The target is a bacterial protein containing a DUF4326 domain. Its site is built mostly from loops, with several basic side chains, two tyrosines and some exposed backbone.

Target sequence: MPQTKVVNVNRDQYDVYIGRGSIWGNPFRIGVDGTRKEVIDKYRIYLENNEKLLYHLQTLRGKRLGCYCKPKDCHGDVIVNTLNNVLGI

Starting binder: DEEEELEDLIKDLLSDFQPYGLAGRPKVFEWLFETAKKQIPTLAKLSPIERYLFLIKFIKKIFKEKPEYAKVFKKMEKKMDELEAEFEEKVKKQ

Folding the sequences together gives this model.
């Protein structure tokens, strides 16, 4: 089974866009809502409390998740880690 | 550094416009980034919220003036106007 991973929409082929404008987007903005690390942490809490998104999380399994962020850390890493923790070990 | 911060700001704003067909257009990102580098001295004087507002206005201007992107600009113009209004309000509140 292919592993779920985050890719850059301008560098790689992707299956699902996860940036702002999609249901997966991070509503927190760097510089407005905190540092990169802080907005990623805010997204983790946001996702954990969003039952609708958590129920749909399995639709991302095995797919290339597209955003503008890579190679830098982003909310896509939270999604991948959540999939691993909910559906894996 | 200032170029890295500019890159982050542009990437964040381009995320807002992805539904209008910007994903997978690396030449648009490259052109926007290189053009916006000239604005770094101005951006350095601004607060983080003011930087977003400045870049929204800047993007509206340069996309409107570039014929090959006029069609893309037309699709995203309403969203850009909404973001501009949102950040104008945020600037007033800071």
């Amino acid at each position: 089974m292919p592993q779920t991973k985050v890719v850059n929409v301008n560098r790689d082929q992707y299956d699902v866009y996860i940036g702002r404008g999609s249901i997966w987007g991070n509503p927190f903005r760097i510089g407005v809502d905190g540092t990169r690390k802080e907005v990623i942490d805010k997204y983790r809490i946001y996702l954990e409390n969003n039952e609708k998104l958590l129920y749909h999380l399995q639709t991302l399994r095995g797919k290339r998740l597209g955003c503008y962020c890579k190679p830098k850390d982003c909310h896509g890493d939270v999604i991948v880690n959540t999939l691993n923790n909910v559906l894996g070990i | 550094d200032e170029e890295e911060e500019l890159e982050d700001l542009i990437k964040d704003l381009l995320s807002d416009f992805q539904p209008y067909g910007l994903a997978g257009r690396p030449k648009v990102f490259e052109w926007l980034f290189e053009t916006a580098k000239k604005q770094i001295p101005t951006l350095a004087k601004l607060s983080p919220i003011e930087r977003y507002l400045f870049l929204i206005k800047f993007i509206k201007k340069i996309f409107k003036e570039k014929p090959e992107y006029a069609k893309v600009f037309k699709k995203m113009e309403k969203k850009m106007d909404e973001l501009e209004a949102e950040f104008e309000e945020k600037v007033k509140k800071q």

The binder has four helices. The first lays acidic side chains against the target's R20, R29, R36 and K72, the following loop meets target V9, N10 and Y68, and helices 3 and 4 reach target residues 29 to 32. All structures and binding effects here are computed, not measured. Each mutant is compared with the reference, the best design so far, initially the starting binder.

## Mutant 1: D8K, D12M

Binder D8 forms salt bridges with target R36 and K72, and binder D12 with target R20 and R29. With D8K and D12M, the predicted association seems to deteriorate sharply. No reliable pose emerges, plausibly because the basic patch loses two counter-charges and faces an extra lysine.

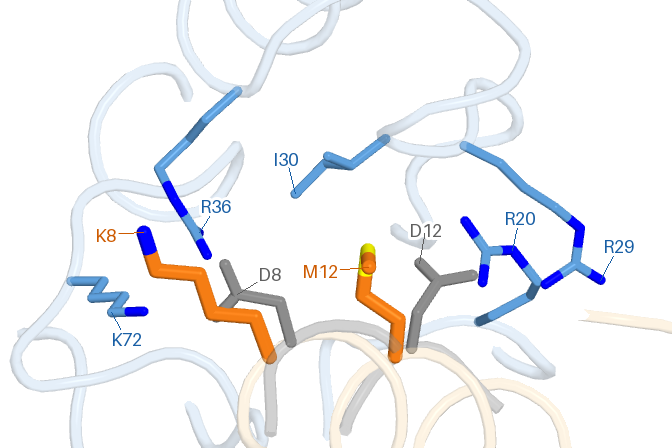
D8K and D12M laid onto the earlier pose, old side chains gray and new ones orange, with target R20, R29, R36 and K72 in blue. These views use one predicted model apiece and draw its polar contacts as dashes; the text goes by what most predictions agree on, which may be fewer bonds.

## Mutant 2: S15D, Q18G

Binder S15 rests on target R20 and hydrogen-bonds through its backbone to target Y17, against which binder Q18 packs. The S15D/Q18G variant probably binds better in the model, and becomes the reference. D15 adds hydrogen bonds to target Y17 and the backbone at R20 and G21, while the binder's backbone at G18 and L22 bonds to target Y68. The carboxylate may anchor the helix, or glycine may let it settle closer.

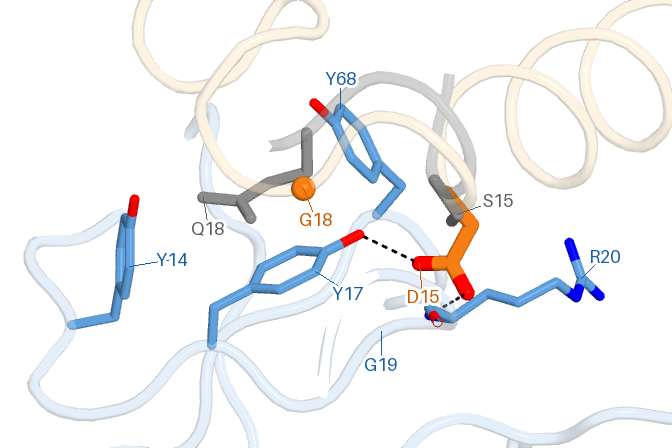
S15D and Q18G beside target Y17, G19, R20 and Y68.

## Mutant 3: K11I, R25N

Binder K11 lies against target Y68, and binder R25 bonds to target N10 through its backbone. The computed verdict on K11I and R25N is essentially unchanged binding, so the reference stays. I11 packs on target Y68 and K72, and N25 keeps the backbone bond. Neither positive charge seems essential.

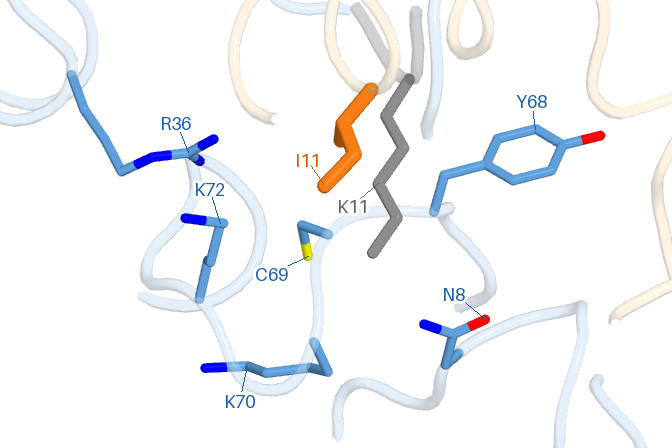
K11I near target Y68 and K72.

## Mutant 4: L22Q, I49S

The backbone of binder L22 bonds to target N10 and Y68, and binder I49 packs on target V32. With L22Q and I49S, the modelled association seems to weaken, and neither is kept. Q22 lies against target Y14 instead, binder A23 loses its hold on target V9 and Y68, and S49 only grazes V32. Either the rearranged loop or the lost hydrophobic contact could be responsible.

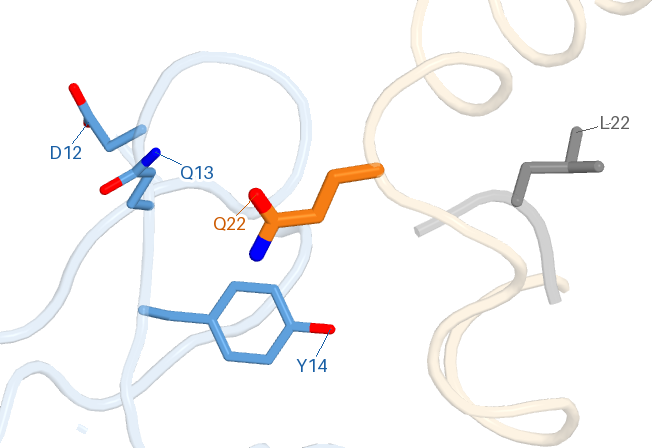
L22Q near the target's D12, Q13 and Y14, with the old binder laid onto the new pose.

## Mutant 5: K11Q, P19I

Binder K11 packs on target Y68, while binder P19 has no steady partner. The K11Q/P19I variant is predicted to bind much worse and is dropped. The pose shifts, Q11 leaves Y68, and I19 hardly reaches it. Since isoleucine was tolerated at 11, glutamine may pack less well there, or isoleucine at 19 may reshape the loop.

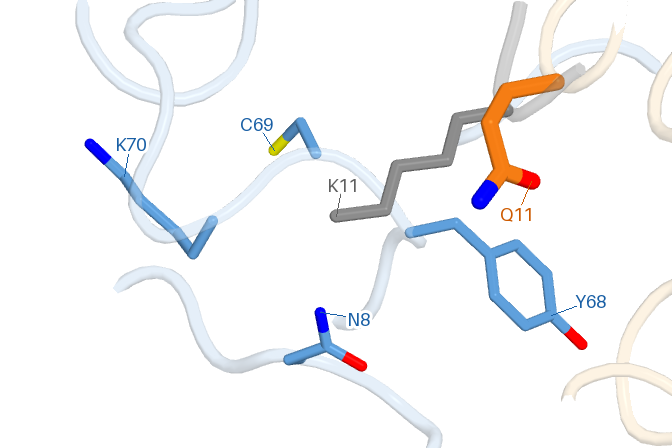
K11Q near target Y68, C69 and K70.

## Mutant 6: D12R, F87Y

Binder D12 pairs with target R20 and R29, and binder F87 packs on R29. The predicted verdict on D12R and F87Y is reduced binding, leaving the reference in place. R12 gives up both salt bridges and engages target I30, while Y87 only brushes R29 and V32. A positive charge between two arginines is a likely cost, though the tyrosine may contribute.

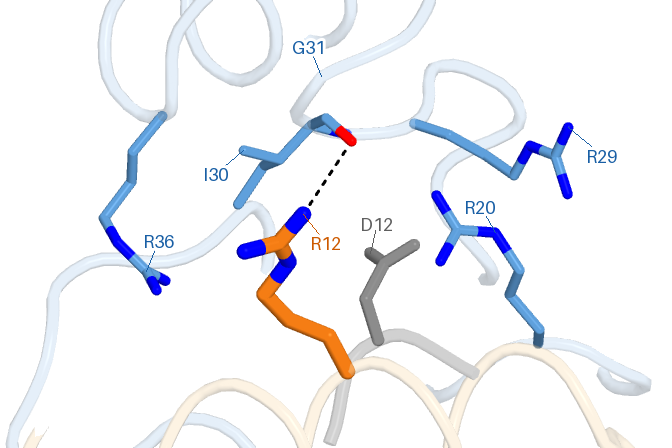
D12R among target R20, R29 and I30.

## Mutant 7: D8E, G18Y

Binder D8 bridges target R36 and K72, and the backbone of binder G18 bonds to target Y68. With D8E and G18Y, the computed association seems to deteriorate, so both are discarded. E8 keeps only the R36 salt bridge. Y18 packs on target Y17, but binder A23 and G24 lose their backbone bonds to target Y68 and V9, suggesting that the ring displaces the loop.

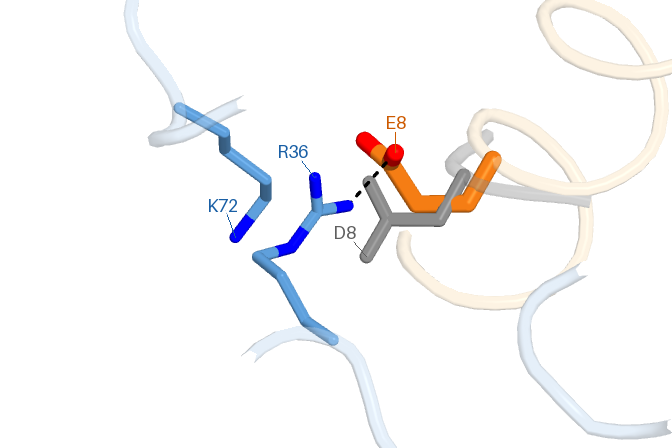
D8E beside target R36 and K72.

## Mutant 8: D16A, R25G

Binder D16 forms salt bridges with target R20 and R29, and the backbone of binder R25 bonds to target N10. The D16A/R25G variant probably binds far worse, by the prediction, and is set aside. It has no dependable pose. Having seen asparagine tolerated at 25, I suspect the missing carboxylate, although glycine could also loosen the loop.

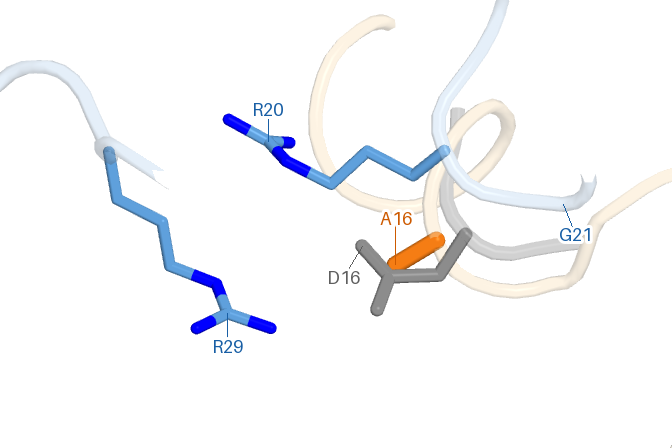
D16A near target R20, G21 and R29.

## Mutant 9: D8Y, L13M

Binder D8 pairs with target R36 and K72, whereas binder L13 just skims target R29. The modelled verdict on D8Y and L13M is greatly reduced binding, and the reference stands. M13 is as marginal as the leucine, but Y8 loses both salt bridges and scarcely meets R36. That points to the charge at 8.

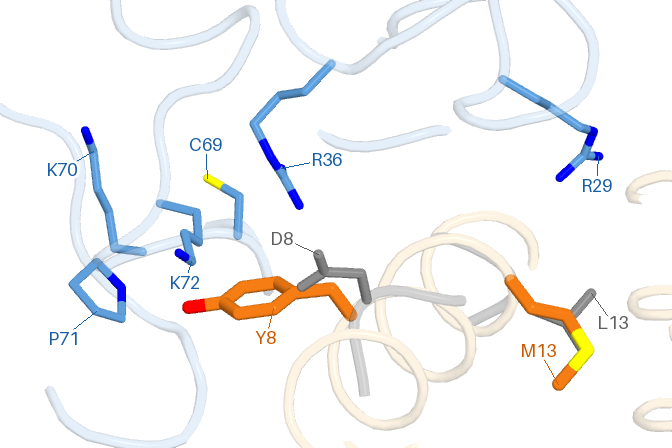
D8Y and L13M with target R29, R36 and K72.

## Mutant 10: Y52A, F87L

Binder Y52 bonds to the backbone of target I30 and packs on V32, while binder F87 covers target R29. With Y52A and F87L, the predicted association seems to fall off steeply, and neither is retained. Both smaller side chains make only glancing contact with V32. The rings probably supply reach and packing surface, with the tyrosine hydroxyl adding a polar anchor.

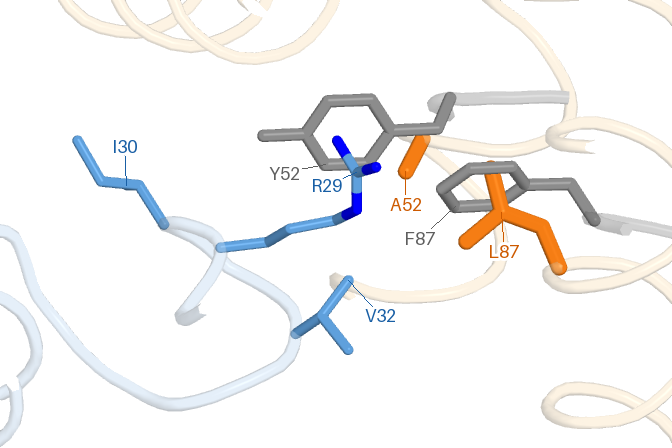
Y52A and F87L facing target R29, I30 and V32.

## Mutant 11: A44M, K79I

Binder A44, in helix 2, and K79, in helix 4, have no stable contact with the target. The A44M/K79I variant is expected to bind better and becomes the reference. Neither new side chain engages the target, so direct contacts do not explain the gain. Altered packing within the binder is possible: its D8 and D12 now lie against target I30, and D12 trades its R29 salt bridge for a bond to the I30 backbone.

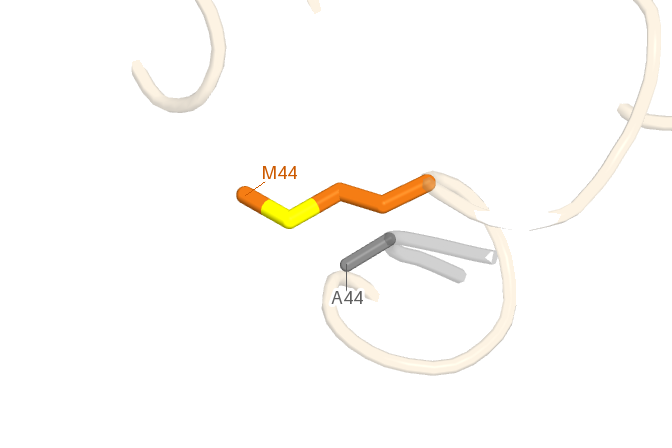
A44M, with no target residue close enough to be drawn.

## Mutant 12: E5A, F29I

Binder E5 grazes target I30 and T35, and binder F29 packs on target N10 and Y68. The computed verdict on E5A and F29I is reduced binding, so the reference is unchanged. A5 has no steady contact, I29 reaches only Y68, and binder D8 and D12 let go of target I30. The phenyl ring may be needed to span both partners, though the lost acid could also matter.

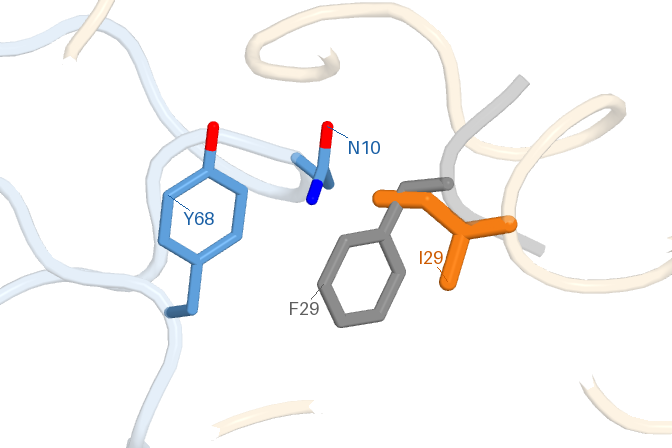
F29I beside target N10 and Y68.

## Mutant 13: K11T, D15S

Binder K11 now hardly contacts target Y68, while binder D15 bonds to target Y17 and the R20 backbone. With K11T and D15S, the modelled association seems to hold, and the reference stays. T11 is equally peripheral, and S15 keeps the backbone bond to Y17 but loses the side-chain bonds. Those appear dispensable here, hinting that Q18G mattered more in mutant 2, although neither replacement was made alone.

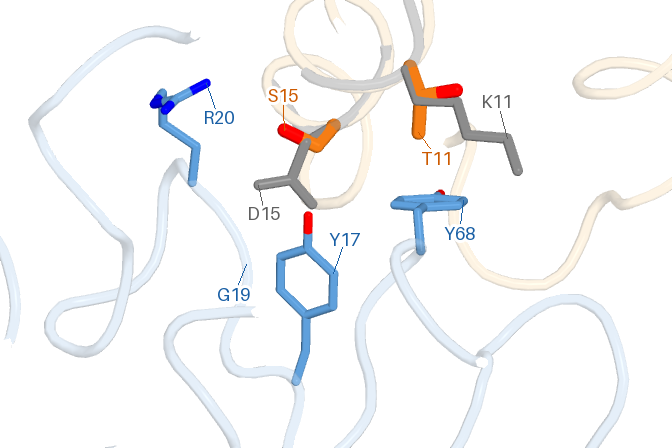
D15S and K11T with target Y17, R20 and Y68.

## Mutant 14: D12E, G18N

Binder D12 pairs with target R20 and hydrogen-bonds to both R20 and I30, and binder G18 sits lightly by target Y17 and Y68. The D12E/G18N variant probably binds much worse in the model and is dropped. E12 keeps the salt bridge but loses both hydrogen bonds, N18 packs on Y68, and binder D15 loses its bonds to Y17. Added length at either position may push helix 1 out of place.

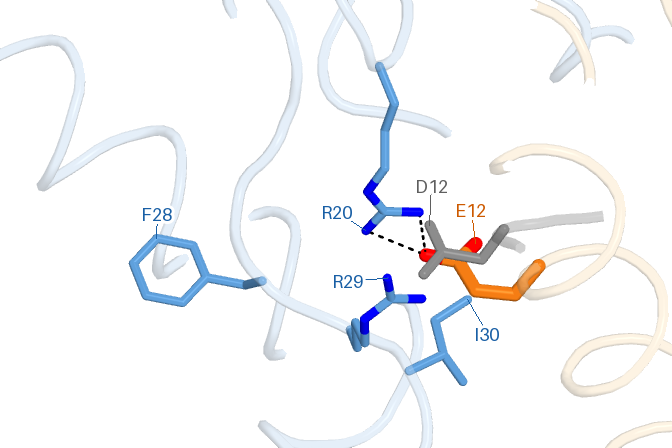
D12E among target R20, R29 and I30.

## Mutant 15: G18T, L22F

Binder G18 skirts target Y17 and Y68, and binder L22 both packs on Y68 and bonds to it through its backbone. The predicted verdict on G18T and L22F is much reduced binding, and neither is kept. Both new side chains pack on Y68, and T18 on Y17 too, but the binder's backbone at 22 and 23 no longer bonds to Y68. The extra bulk probably props the loop away.

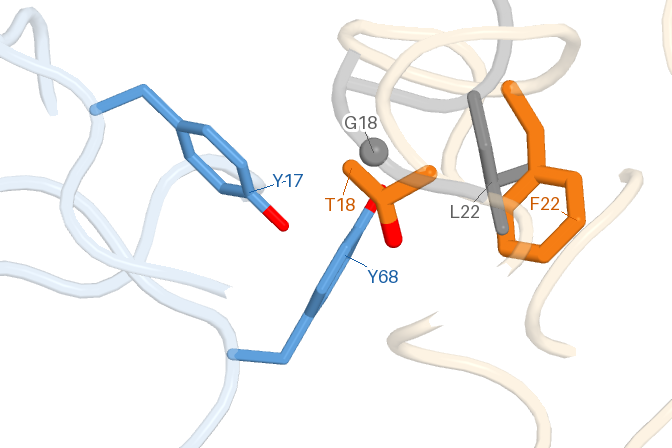
G18T and L22F beside target Y17 and Y68.

## Mutant 16: E4Y, D15H

Binder E4 forms a salt bridge with target K72, and binder D15 bonds to target Y17 and R20. With E4Y and D15H, the computed association seems to deteriorate badly, so the reference remains. Y4 offers K72 only a hydrogen bond, binder K11 comes close to that like charge, and H15 keeps just its packing on target Y68. Since serine was tolerated at 15, histidine's size or the lost acid at 4 is the likelier cause.

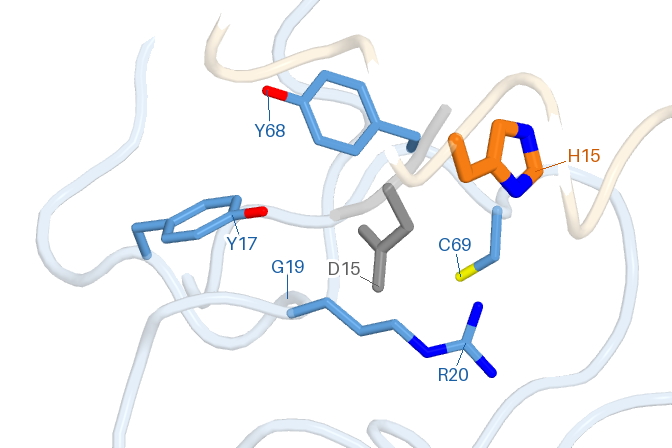
D15H near target Y17, R20 and Y68.

## Mutant 17: P19K, R25S

Binder P19 now packs on target Y17 and G21, and binder R25 only brushes target N10. The P19K/R25S variant is predicted to bind better and becomes the reference. K19 preserves the packing and adds a hydrogen bond to the G21 backbone, while S25 has no steady contact. That bond is the visible gain, though removing an arginine near a basic target may also help.

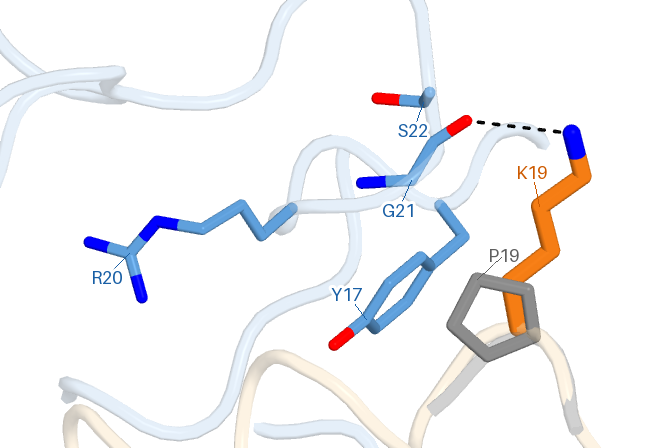
P19K beside target Y17, G21 and S22.

## What this target wants

The best design is mutant 17, carrying S15D, Q18G, P19K, R25S, A44M and K79I. It is predicted to bind far better than the starting binder, with a confidently modelled interface.

Final binder: DEEEELEDLIKDLLDDFGKYGLAGSPKVFEWLFETAKKQIPTLMKLSPIERYLFLIKFIKKIFKEKPEYAKVFKKMEKIMDELEAEFEEKVKKQ

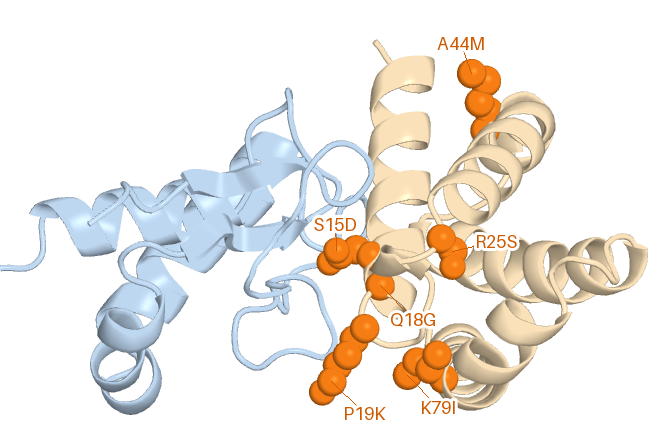
The final complex, target pale blue and binder pale orange, with side chains that differ from the start as orange spheres.

Replacements came in pairs, so individual assignments remain inferences. The predictions favor an acidic face on helix 1: binder E4 and D8 for target K72 and R36, and D12 and D16 for target R20 and R29. Aspartate is preferred at 8 and 12, where even glutamate appears only in poorer mutants.

Near target Y17 and Y68, they favor a close backbone approach, with aspartate or serine at binder position 15, glycine at 18, lysine at 19 and leucine at 22, leaving the backbone of 22 and 23 bonded to Y68. They also favor aromatic rings on the flanks: binder F29 against target N10 and Y68, Y52 against target R29 to V32, and F87 against R29. Binder positions 11 and 25 accept some variation.

What the predictions disfavor is neutralizing or reversing the interface acids, adding bulk at 15, 18 or 22, and trimming the aromatic side chains.